# Reading an antibody interface with a SnoaL-like protein, mutation by mutation

Target, a SnoaL-like domain-containing protein from Allokutzneria: MAAEKKNFTVEVWADFWKDPLAATGGETVLADDIVGHWPGDPEPVRGLRDYTARIQRLLTEMPTLRLELLSHATSGDAVFLHYVARGTGVDGPFETQGMDRLTLRDGLVVENLIRYDEAVFTRALGRS

Starting antibody Fv: VH: QVQLQQSRAELARPGASVKMSCKASGYTSNGDLMQWVKQRPGQALEWIGYILPENGYIKNNQKFKDKATLTADKSSSTAYMQLSSLTSDDSAVYYCARTRGKNIYWGQGTTLTVSS VL: DIVLTQSPAILSVTPGDSVSLSCRASQSVRTLLHWYQQRSHESPRLLITYADELASGIPSRFSGNGSGTDFTLNINSVETEDFGMYFCQQFDLDYHTFGGGTKLEIK

Modelled complex:
Amino acid sequence: MAAEKKNFTVEVWADFWKDPLAATGGETVLADDIVGHWPGDPEPVRGLRDYTARIQRLLTEMPTLRLELLSHATSGDAVFLHYVARGTGVDGPFETQGMDRLTLRDGLVVENLIRYDEAVFTRALGRS
Amino acid sequence: QVQLQQSRAELARPGASVKMSCKASGYTSNGDLMQWVKQRPGQALEWIGYILPENGYIKNNQKFKDKATLTADKSSSTAYMQLSSLTSDDSAVYYCARTRGKNIYWGQGTTLTVSS
Amino acid sequence: DIVLTQSPAILSVTPGDSVSLSCRASQSVRTLLHWYQQRSHESPRLLITYADELASGIPSRFSGNGSGTDFTLNINSVETEDFGMYFCQQFDLDYHTFGGGTKLEIK
Repeated sequence: MAAEKKNFTVEVWADFWKDPLAATGGETVLADDIVGHWPGDPEPVRGLRDYTARIQRLLTEMPTLRLELLSHATSGDAVFLHYVARGTGVDGPFETQGMDRLTLRDGLVVENLIRYDEAVFTRALGRS
Repeated sequence: QVQLQQSRAELARPGASVKMSCKASGYTSNGDLMQWVKQRPGQALEWIGYILPENGYIKNNQKFKDKATLTADKSSSTAYMQLSSLTSDDSAVYYCARTRGKNIYWGQGTTLTVSS
Repeated sequence: DIVLTQSPAILSVTPGDSVSLSCRASQSVRTLLHWYQQRSHESPRLLITYADELASGIPSRFSGNGSGTDFTLNINSVETEDFGMYFCQQFDLDYHTFGGGTKLEIK
């Protein structure tokens, strides 16, 4: 049986990113036609399967990654989430800040505009 | 460079248990997944599961849930896999593999032979 | 569960030939697919990450392409050291699977 969709809340986002490697059911708040915009990507990621695959790649390469919500705001259908990202990289612990702008439709996330400092993640992953 | 050194070949009787090790060297981080993979002679690889040594989190292939127990000692950078209730079907080469960024580093394999 | 089907099972070639090996997934894995080489009695060697990214230290005669369900590993001008088994692997945080392999052998 496929998991039923549930309405997005900031608490659902925070609970997922508190321990994303162990999390379950995170995609139930995402629309099937979600679009994700990652910094440095020339094209957006379209569709739930490809969106969740992009996050799977991130967590495979950085399984210690956690995001802690610092503040949030809502403007119309948009939810702005300001967070600190933490993990253990090749040279030890790292942290950096980022922001997601989510757009909701009928309680589901249909778009995520993601902005964070790519250089910190590049160094943490040991990429030259 | 990451190197993975696996423990020596094992010979065991049916019904016994064995515990294999996989020691990582060449870096000090426990933040990478350590995976275990089975390969019977002439057959494809089978994923057993992984452990995150930093916090002990484990994910197992359902087929191996009651067969394999994964542990890690982060102070020695060593992951362990215990195989229980051995049968001849458990005779195989077992590999550990570690993901670091985009790269995957493999140990040399530990051969387990289960015979009466 | 996602099933990876590799074809052909055996590919017999002469050094210098160029070949393509197929891996088909039963459902989309987007680009979350790796390719490995395994010579007799050796551990797997990572060749291609994320469908088309050449792994460190791997010669440029190897390349990969594909996304979704159909993936190809290309070897341009096979060398004698290239004979052996080739596996594809799909992955996510909950479950990994490997294909059954393609044996590349000398004709």

The heavy chain starts out against target loops bearing L21, A22, P63, T64 and V90, and against strand residue T88. The light chain lies along a helical stretch that includes target D50, A53, Q56, R57 and E61.

Every structure here is a model, and every verdict on binding is a computed prediction, not a measurement. Residues are numbered sequentially along each chain, without an antibody numbering scheme. Each trial mutates the best design so far, called the parent.

## Trial 1: Light-chain E53->D

We'd expect light-chain E53->D to bind more weakly than the parent. In CDR-L2, the glutamate forms a salt bridge with target R57, whereas aspartate makes no lasting contact. The charge is the same, so being one carbon shorter probably leaves it out of reach.

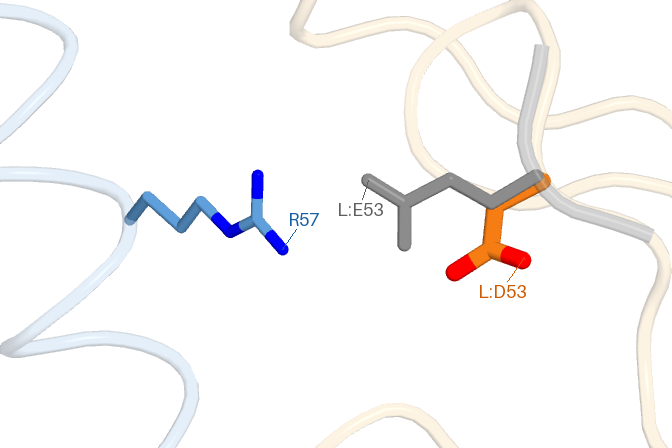
Light-chain E53->D beside target R57, with the old side chain gray, the new one orange and target residues blue. The close-ups each come from a single predicted structure, whose polar contacts are dashed; the discussion ignores those that don't recur across predictions.

## Trial 2: Heavy-chain D32->A

Heavy-chain D32->A is classed as neutral for predicted affinity, so the parent stays. This CDR-H1 aspartate only grazes target P63, and alanine has no steady partner. Elsewhere, heavy-chain G101 gains a backbone hydrogen bond with target T60, while light-chain L32 leaves target A53. The aspartate seems to contribute little.

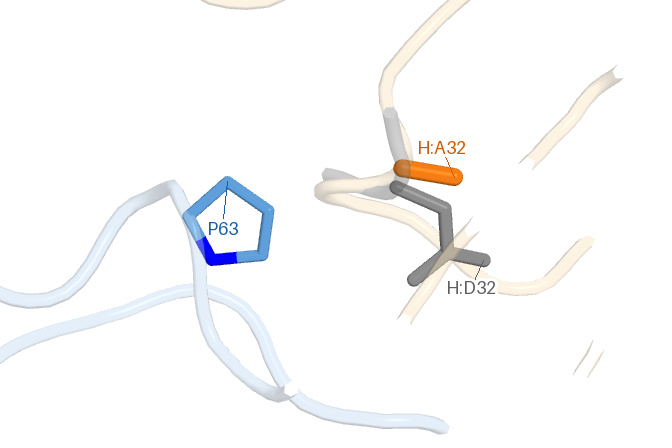
Heavy-chain D32->A near target P63.

## Trial 3: Heavy-chain G31->A

The predicted affinity of heavy-chain G31->A comes out ahead of the parent's. The CDR-H1 glycine merely brushes target P63 and T64, while alanine rests against target T88. The added methyl group plausibly fills a small gap and may also steady the loop. This variant becomes the parent.

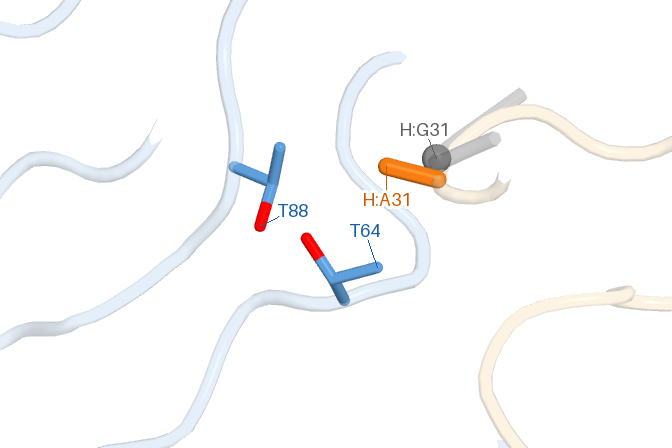
Heavy-chain G31->A with target T64 and T88.

## Trial 4: Heavy-chain L33->Y and light-chain Y50->Q

Under heavy-chain L33->Y and light-chain Y50->Q, modelled binding is far worse. In the parent, the leucine sits against target P63, and the tyrosine lies on target R57 and E61, hydrogen-bonding to the latter. The variant cannot be placed reliably. Crowding at the proline or loss of the light-chain ring could be responsible, but the pair cannot be separated.

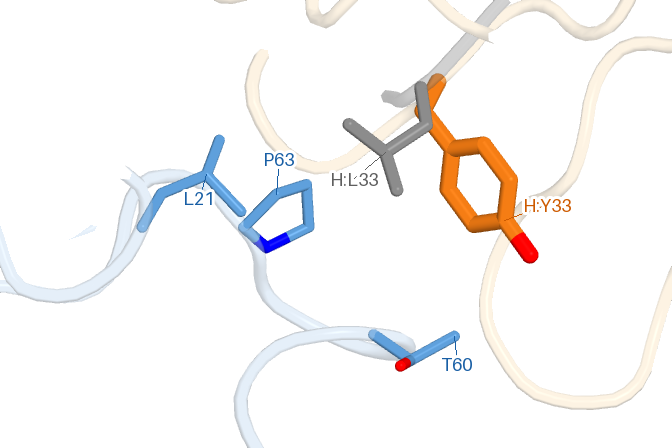
Heavy-chain L33->Y, overlaid on the parent's pose, with target L21, T60 and P63.

## Trial 5: Light-chain L32->W

Against the target, light-chain L32->W is predicted to perform far worse than the parent. The CDR-L1 leucine touches target A53, and tryptophan extends that contact to Q56 and R57. The broader contact does not explain the loss, though a bulky, rigid ring may fit awkwardly against the helix.

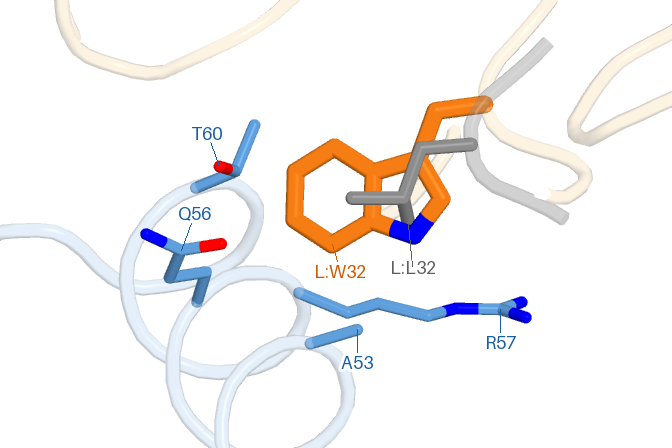
Light-chain L32->W with target A53, Q56, R57 and T60.

## Trial 6: Light-chain E53->L

For light-chain E53->L, we'd expect much weaker binding than the parent's. Leucine cannot replace the salt bridge to target R57, and no trustworthy pose emerges. Together with the aspartate result, this suggests the position needs both a negative charge and glutamate's length.

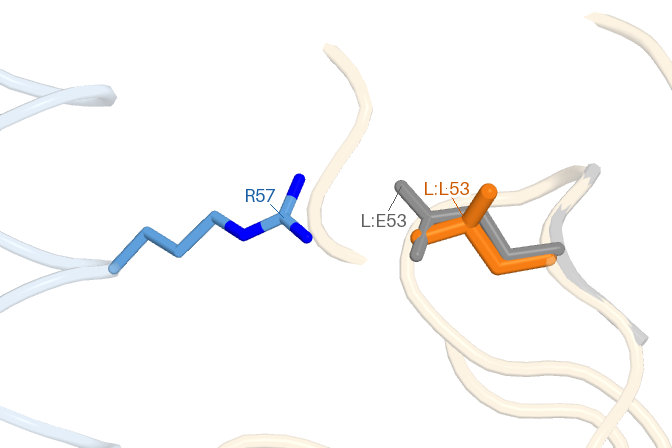
Light-chain E53->L, overlaid on the parent's pose, with target R57.

## Trial 7: Heavy-chain Y50->F and E54->K

The prediction classes heavy-chain Y50->F with E54->K as strongly affinity-reducing. In the parent's CDR-H2, the tyrosine skims target L21 and the glutamate lies against target T64. The variant's placement is uncertain. Lysine may be repelled by nearby target R66, but the missing tyrosine hydroxyl could also matter.

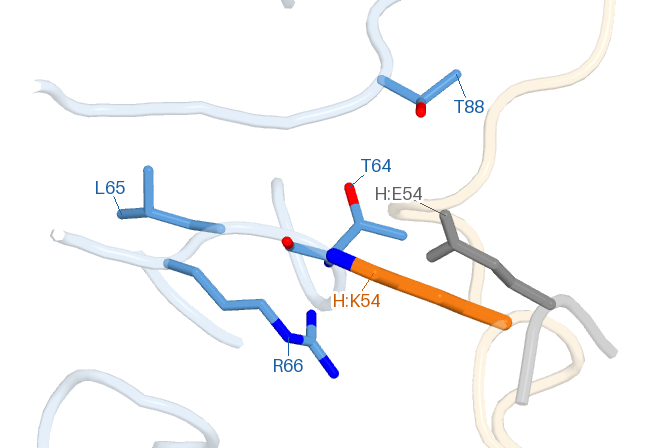
Heavy-chain E54->K, overlaid on the parent's pose, with target T64, L65, R66 and T88.

## Trial 8: Heavy-chain Y57->L and light-chain L93->F

With heavy-chain Y57->L and light-chain L93->F, computed affinity falls behind the parent's. The new heavy-chain leucine keeps the tyrosine's contacts with target L21 and A22. In CDR-L3, phenylalanine gives up leucine's hold on target L21 and L59 and only grazes Q56. That lost hydrophobic packing is the likelier cause, although neither mutation is tested alone.

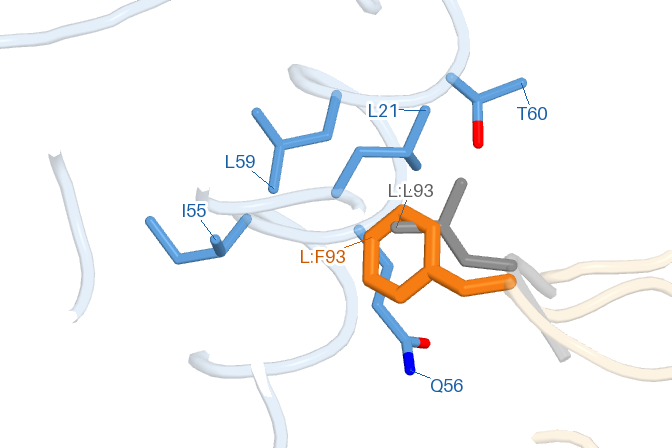
Light-chain L93->F with target L21, I55, Q56, L59 and T60.

## Trial 9: Heavy-chain G101->A and light-chain D92->T

Under heavy-chain G101->A and light-chain D92->T, predicted binding is better. The CDR-H3 alanine adds a faint touch on target V90 to glycine's slight contacts with E61 and L125. The light-chain threonine, like the aspartate, just brushes target Q56.

Elsewhere, heavy-chain Y27 now meets target D91, and heavy-chain T99 meets target T60. The gain may reflect a subtle resettling of the loops, and neither mutation can take sole credit. Both pass into the new parent.

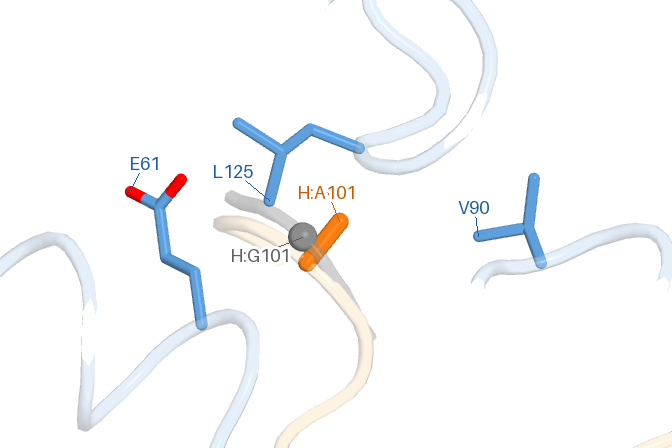
Heavy-chain G101->A with target E61, V90 and L125.

## Trial 10: Heavy-chain L52->R

The heavy-chain L52->R form is modelled to perform far worse than the parent. This CDR-H2 leucine nestles among target L21, P63 and T64, and with arginine the model finds no dependable arrangement. A long, charged side chain probably suits this largely nonpolar patch poorly, especially with target R66 close by.

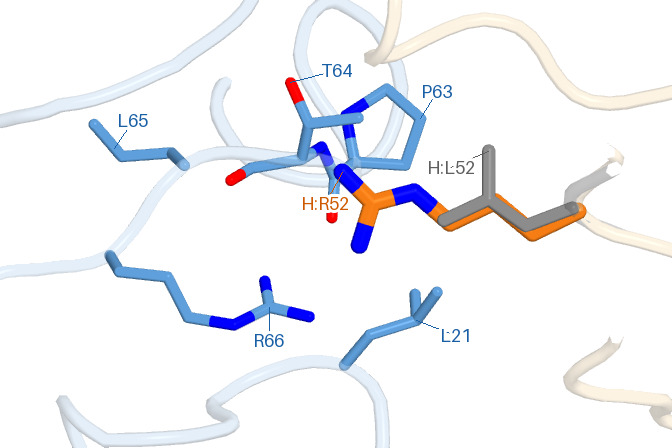
Heavy-chain L52->R, overlaid on the parent's pose, with target L21, P63, T64, L65 and R66.

## Trial 11: Heavy-chain E54->D and light-chain L93->F

We'd expect heavy-chain E54->D with light-chain L93->F to bind far more weakly than the parent. Aspartate settles against target T64, which glutamate was only brushing along with T88. Phenylalanine again loses target L21 and L59, this time with no steady contact in exchange. Heavy-chain K102 also nears the like-charged target R127, and heavy-chain T99 leaves target T60. Two losses involving this phenylalanine cast suspicion on it without isolating it.

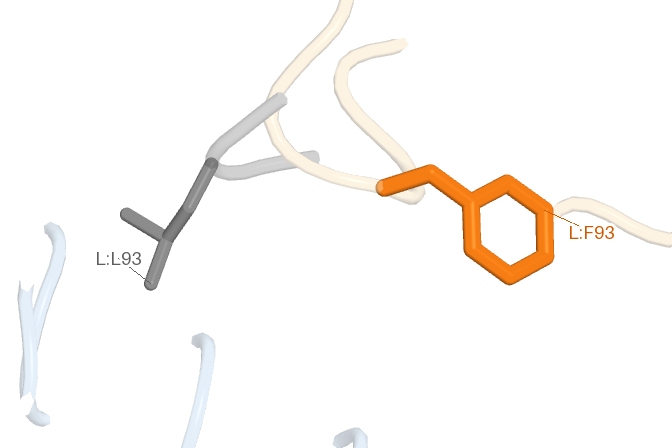
Light-chain L93->F, with the parent overlaid on the variant's pose and no target residue near enough to draw.

## Trial 12: Heavy-chain T28->Y and Y57->V

Heavy-chain T28->Y with Y57->V is predicted to be affinity-neutral, and the parent is retained. The new CDR-H1 tyrosine keeps target T88 and spreads over D91, G92 and P93, but forfeits threonine's hydrogen bond to the target G89 backbone. Valine still covers target L21 and A22.

Heavy-chain K59 gains a hydrogen bond to the target L21 backbone, while heavy-chain Y27 and T99 lose their contacts. Gains and losses may simply cancel.

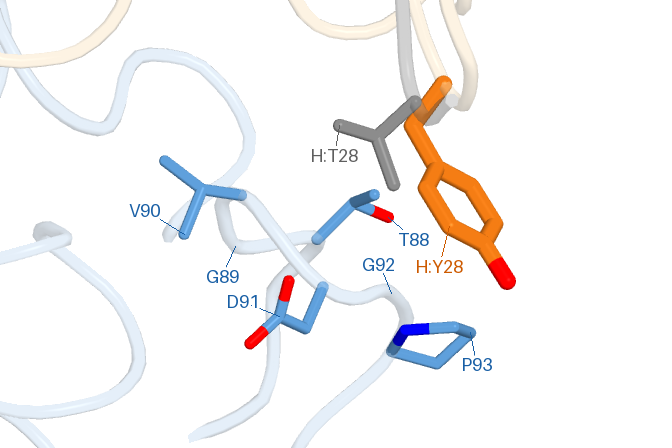
Heavy-chain T28->Y with target T88, G89, V90, D91, G92 and P93.

## Trial 13: Heavy-chain Y57->D and light-chain Y50->F

The modelled affinity of heavy-chain Y57->D with light-chain Y50->F comes out far behind the parent's. Aspartate abandons target L21 and A22 and sits near target D19, another negative charge. Phenylalanine keeps target R57 and touches T60 but, lacking a hydroxyl, loses the hydrogen bond to E61.

Heavy-chain E54 gains a hydrogen bond to target T88, but heavy-chain L52 slips off target L21 and CDR-H1 sheds contacts. Either mutation could plausibly account for the drop.

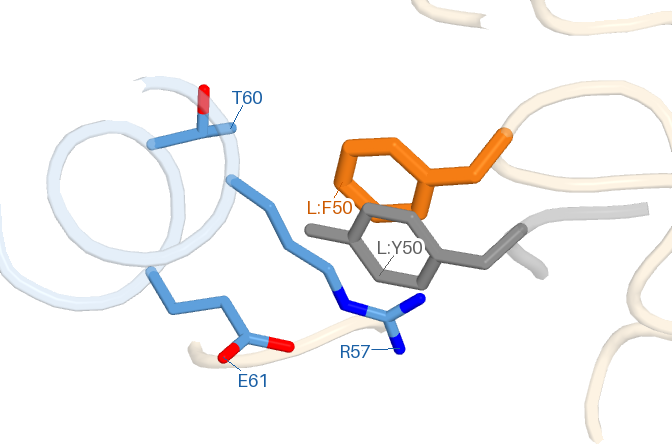
Light-chain Y50->F with target R57, T60 and E61.

## Trial 14: Light-chain R30->T

Under light-chain R30->T, binding is predicted to improve. The parent's CDR-L1 arginine lies against target R49, D50 and A53 and hydrogen-bonds to the R49 backbone, but it also puts two positive charges side by side. Threonine keeps contact with target R49 and A53 without that charge. Relief from repulsion seems to outweigh the lost contacts, which include heavy-chain T99 on target T60. This variant becomes the parent.

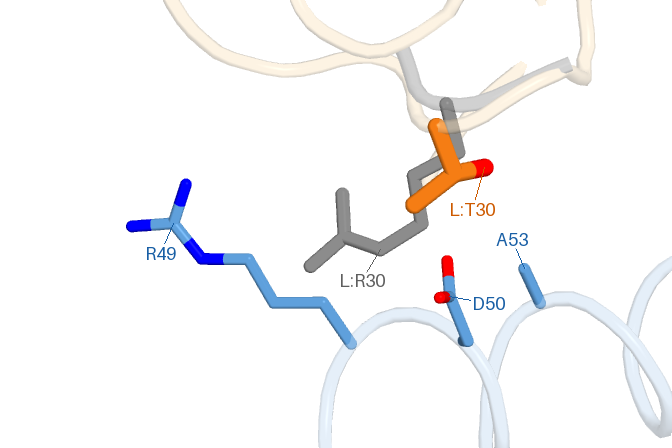
Light-chain R30->T with target R49, D50 and A53.

## Trial 15: Heavy-chain L52->R and Y57->I

Heavy-chain L52->R with Y57->I is expected to perform far worse than the parent. Arginine keeps target L21, forms a salt bridge with D19 and hydrogen-bonds to the P63 backbone. However, it loses leucine's packing on target P63 and T64 and approaches positively charged R66. Isoleucine holds target A22 but releases L21.

Neighbors shift too: heavy-chain E54 pairs with target R66, and heavy-chain A31 moves from target T88 to T64. As the arginine also fares badly alone, the new polar bonds probably cannot replace leucine's fit.

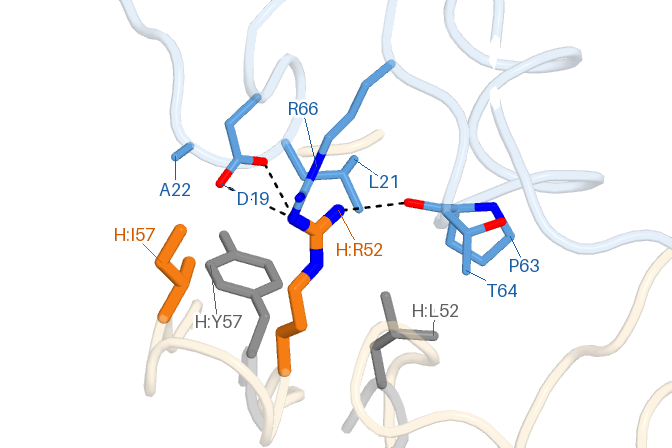
Heavy-chain L52->R and Y57->I with target D19, L21, A22, P63, T64 and R66.

## Trial 16: Heavy-chain A101->R

For heavy-chain A101->R, we'd expect weaker binding than the parent's. Alanine lightly touches target E61 and L125, whereas arginine reaches across V90, L125 and G126 and hydrogen-bonds to the G126 backbone. Meanwhile, heavy-chain R100 loses target V90, and light-chain Y50 stops packing against target E61. The large side chain appears to win its contacts at the expense of existing ones.

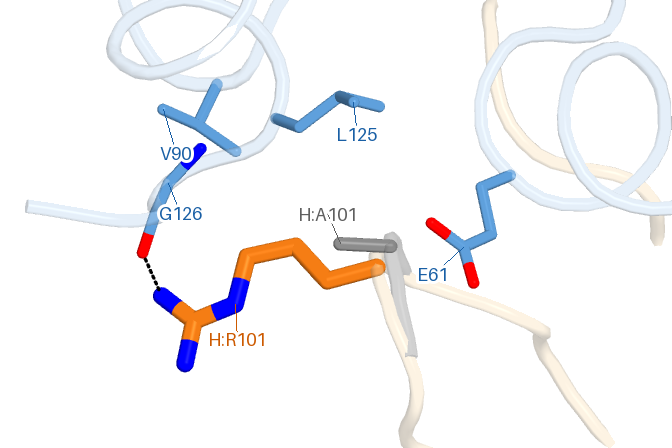
Heavy-chain A101->R with target E61, V90, L125 and G126.

## The resulting design

The best design overall comes from trial 14 and carries heavy-chain G31->A and G101->A with light-chain R30->T and D92->T. Its interface is modelled with confidence, and it is predicted to bind far better than the starting antibody.

Final sequence: VH: QVQLQQSRAELARPGASVKMSCKASGYTSNADLMQWVKQRPGQALEWIGYILPENGYIKNNQKFKDKATLTADKSSSTAYMQLSSLTSDDSAVYYCARTRAKNIYWGQGTTLTVSS VL: DIVLTQSPAILSVTPGDSVSLSCRASQSVTTLLHWYQQRSHESPRLLITYADELASGIPSRFSGNGSGTDFTLNINSVETEDFGMYFCQQFTLDYHTFGGGTKLEIK

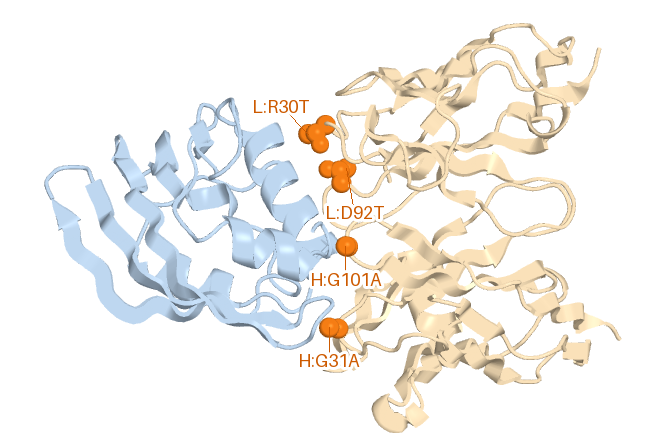
The whole final complex, with the target pale blue, the antibody pale orange and side chains that differ from the start as orange spheres.

## What this target wants from a binder

Around target L21, A22, P63 and T64, the predictions favor hydrophobic packing from heavy-chain L33, L52 and Y57. Heavy-chain position 57 seems to tolerate a smaller nonpolar residue, and light-chain position 93 appears to prefer leucine to phenylalanine, though both conclusions rest on paired mutations.

Along the helical face, they favor light-chain E53, with the charge and reach to pair with target R57. Light-chain Y50 is also worth keeping, since its ring lies on target R57 while its hydroxyl can bond to E61.

At the edges, they favor small, uncharged side chains: heavy-chain A31 against target T88, light-chain T30 beside target R49, and heavy-chain A101 in combination with light-chain T92. They disfavor arginine at heavy-chain 52 and 101 and at light-chain 30, as well as tryptophan at light-chain 32. In these models, a close fit and compatible charge count for more than a wider spread of contacts.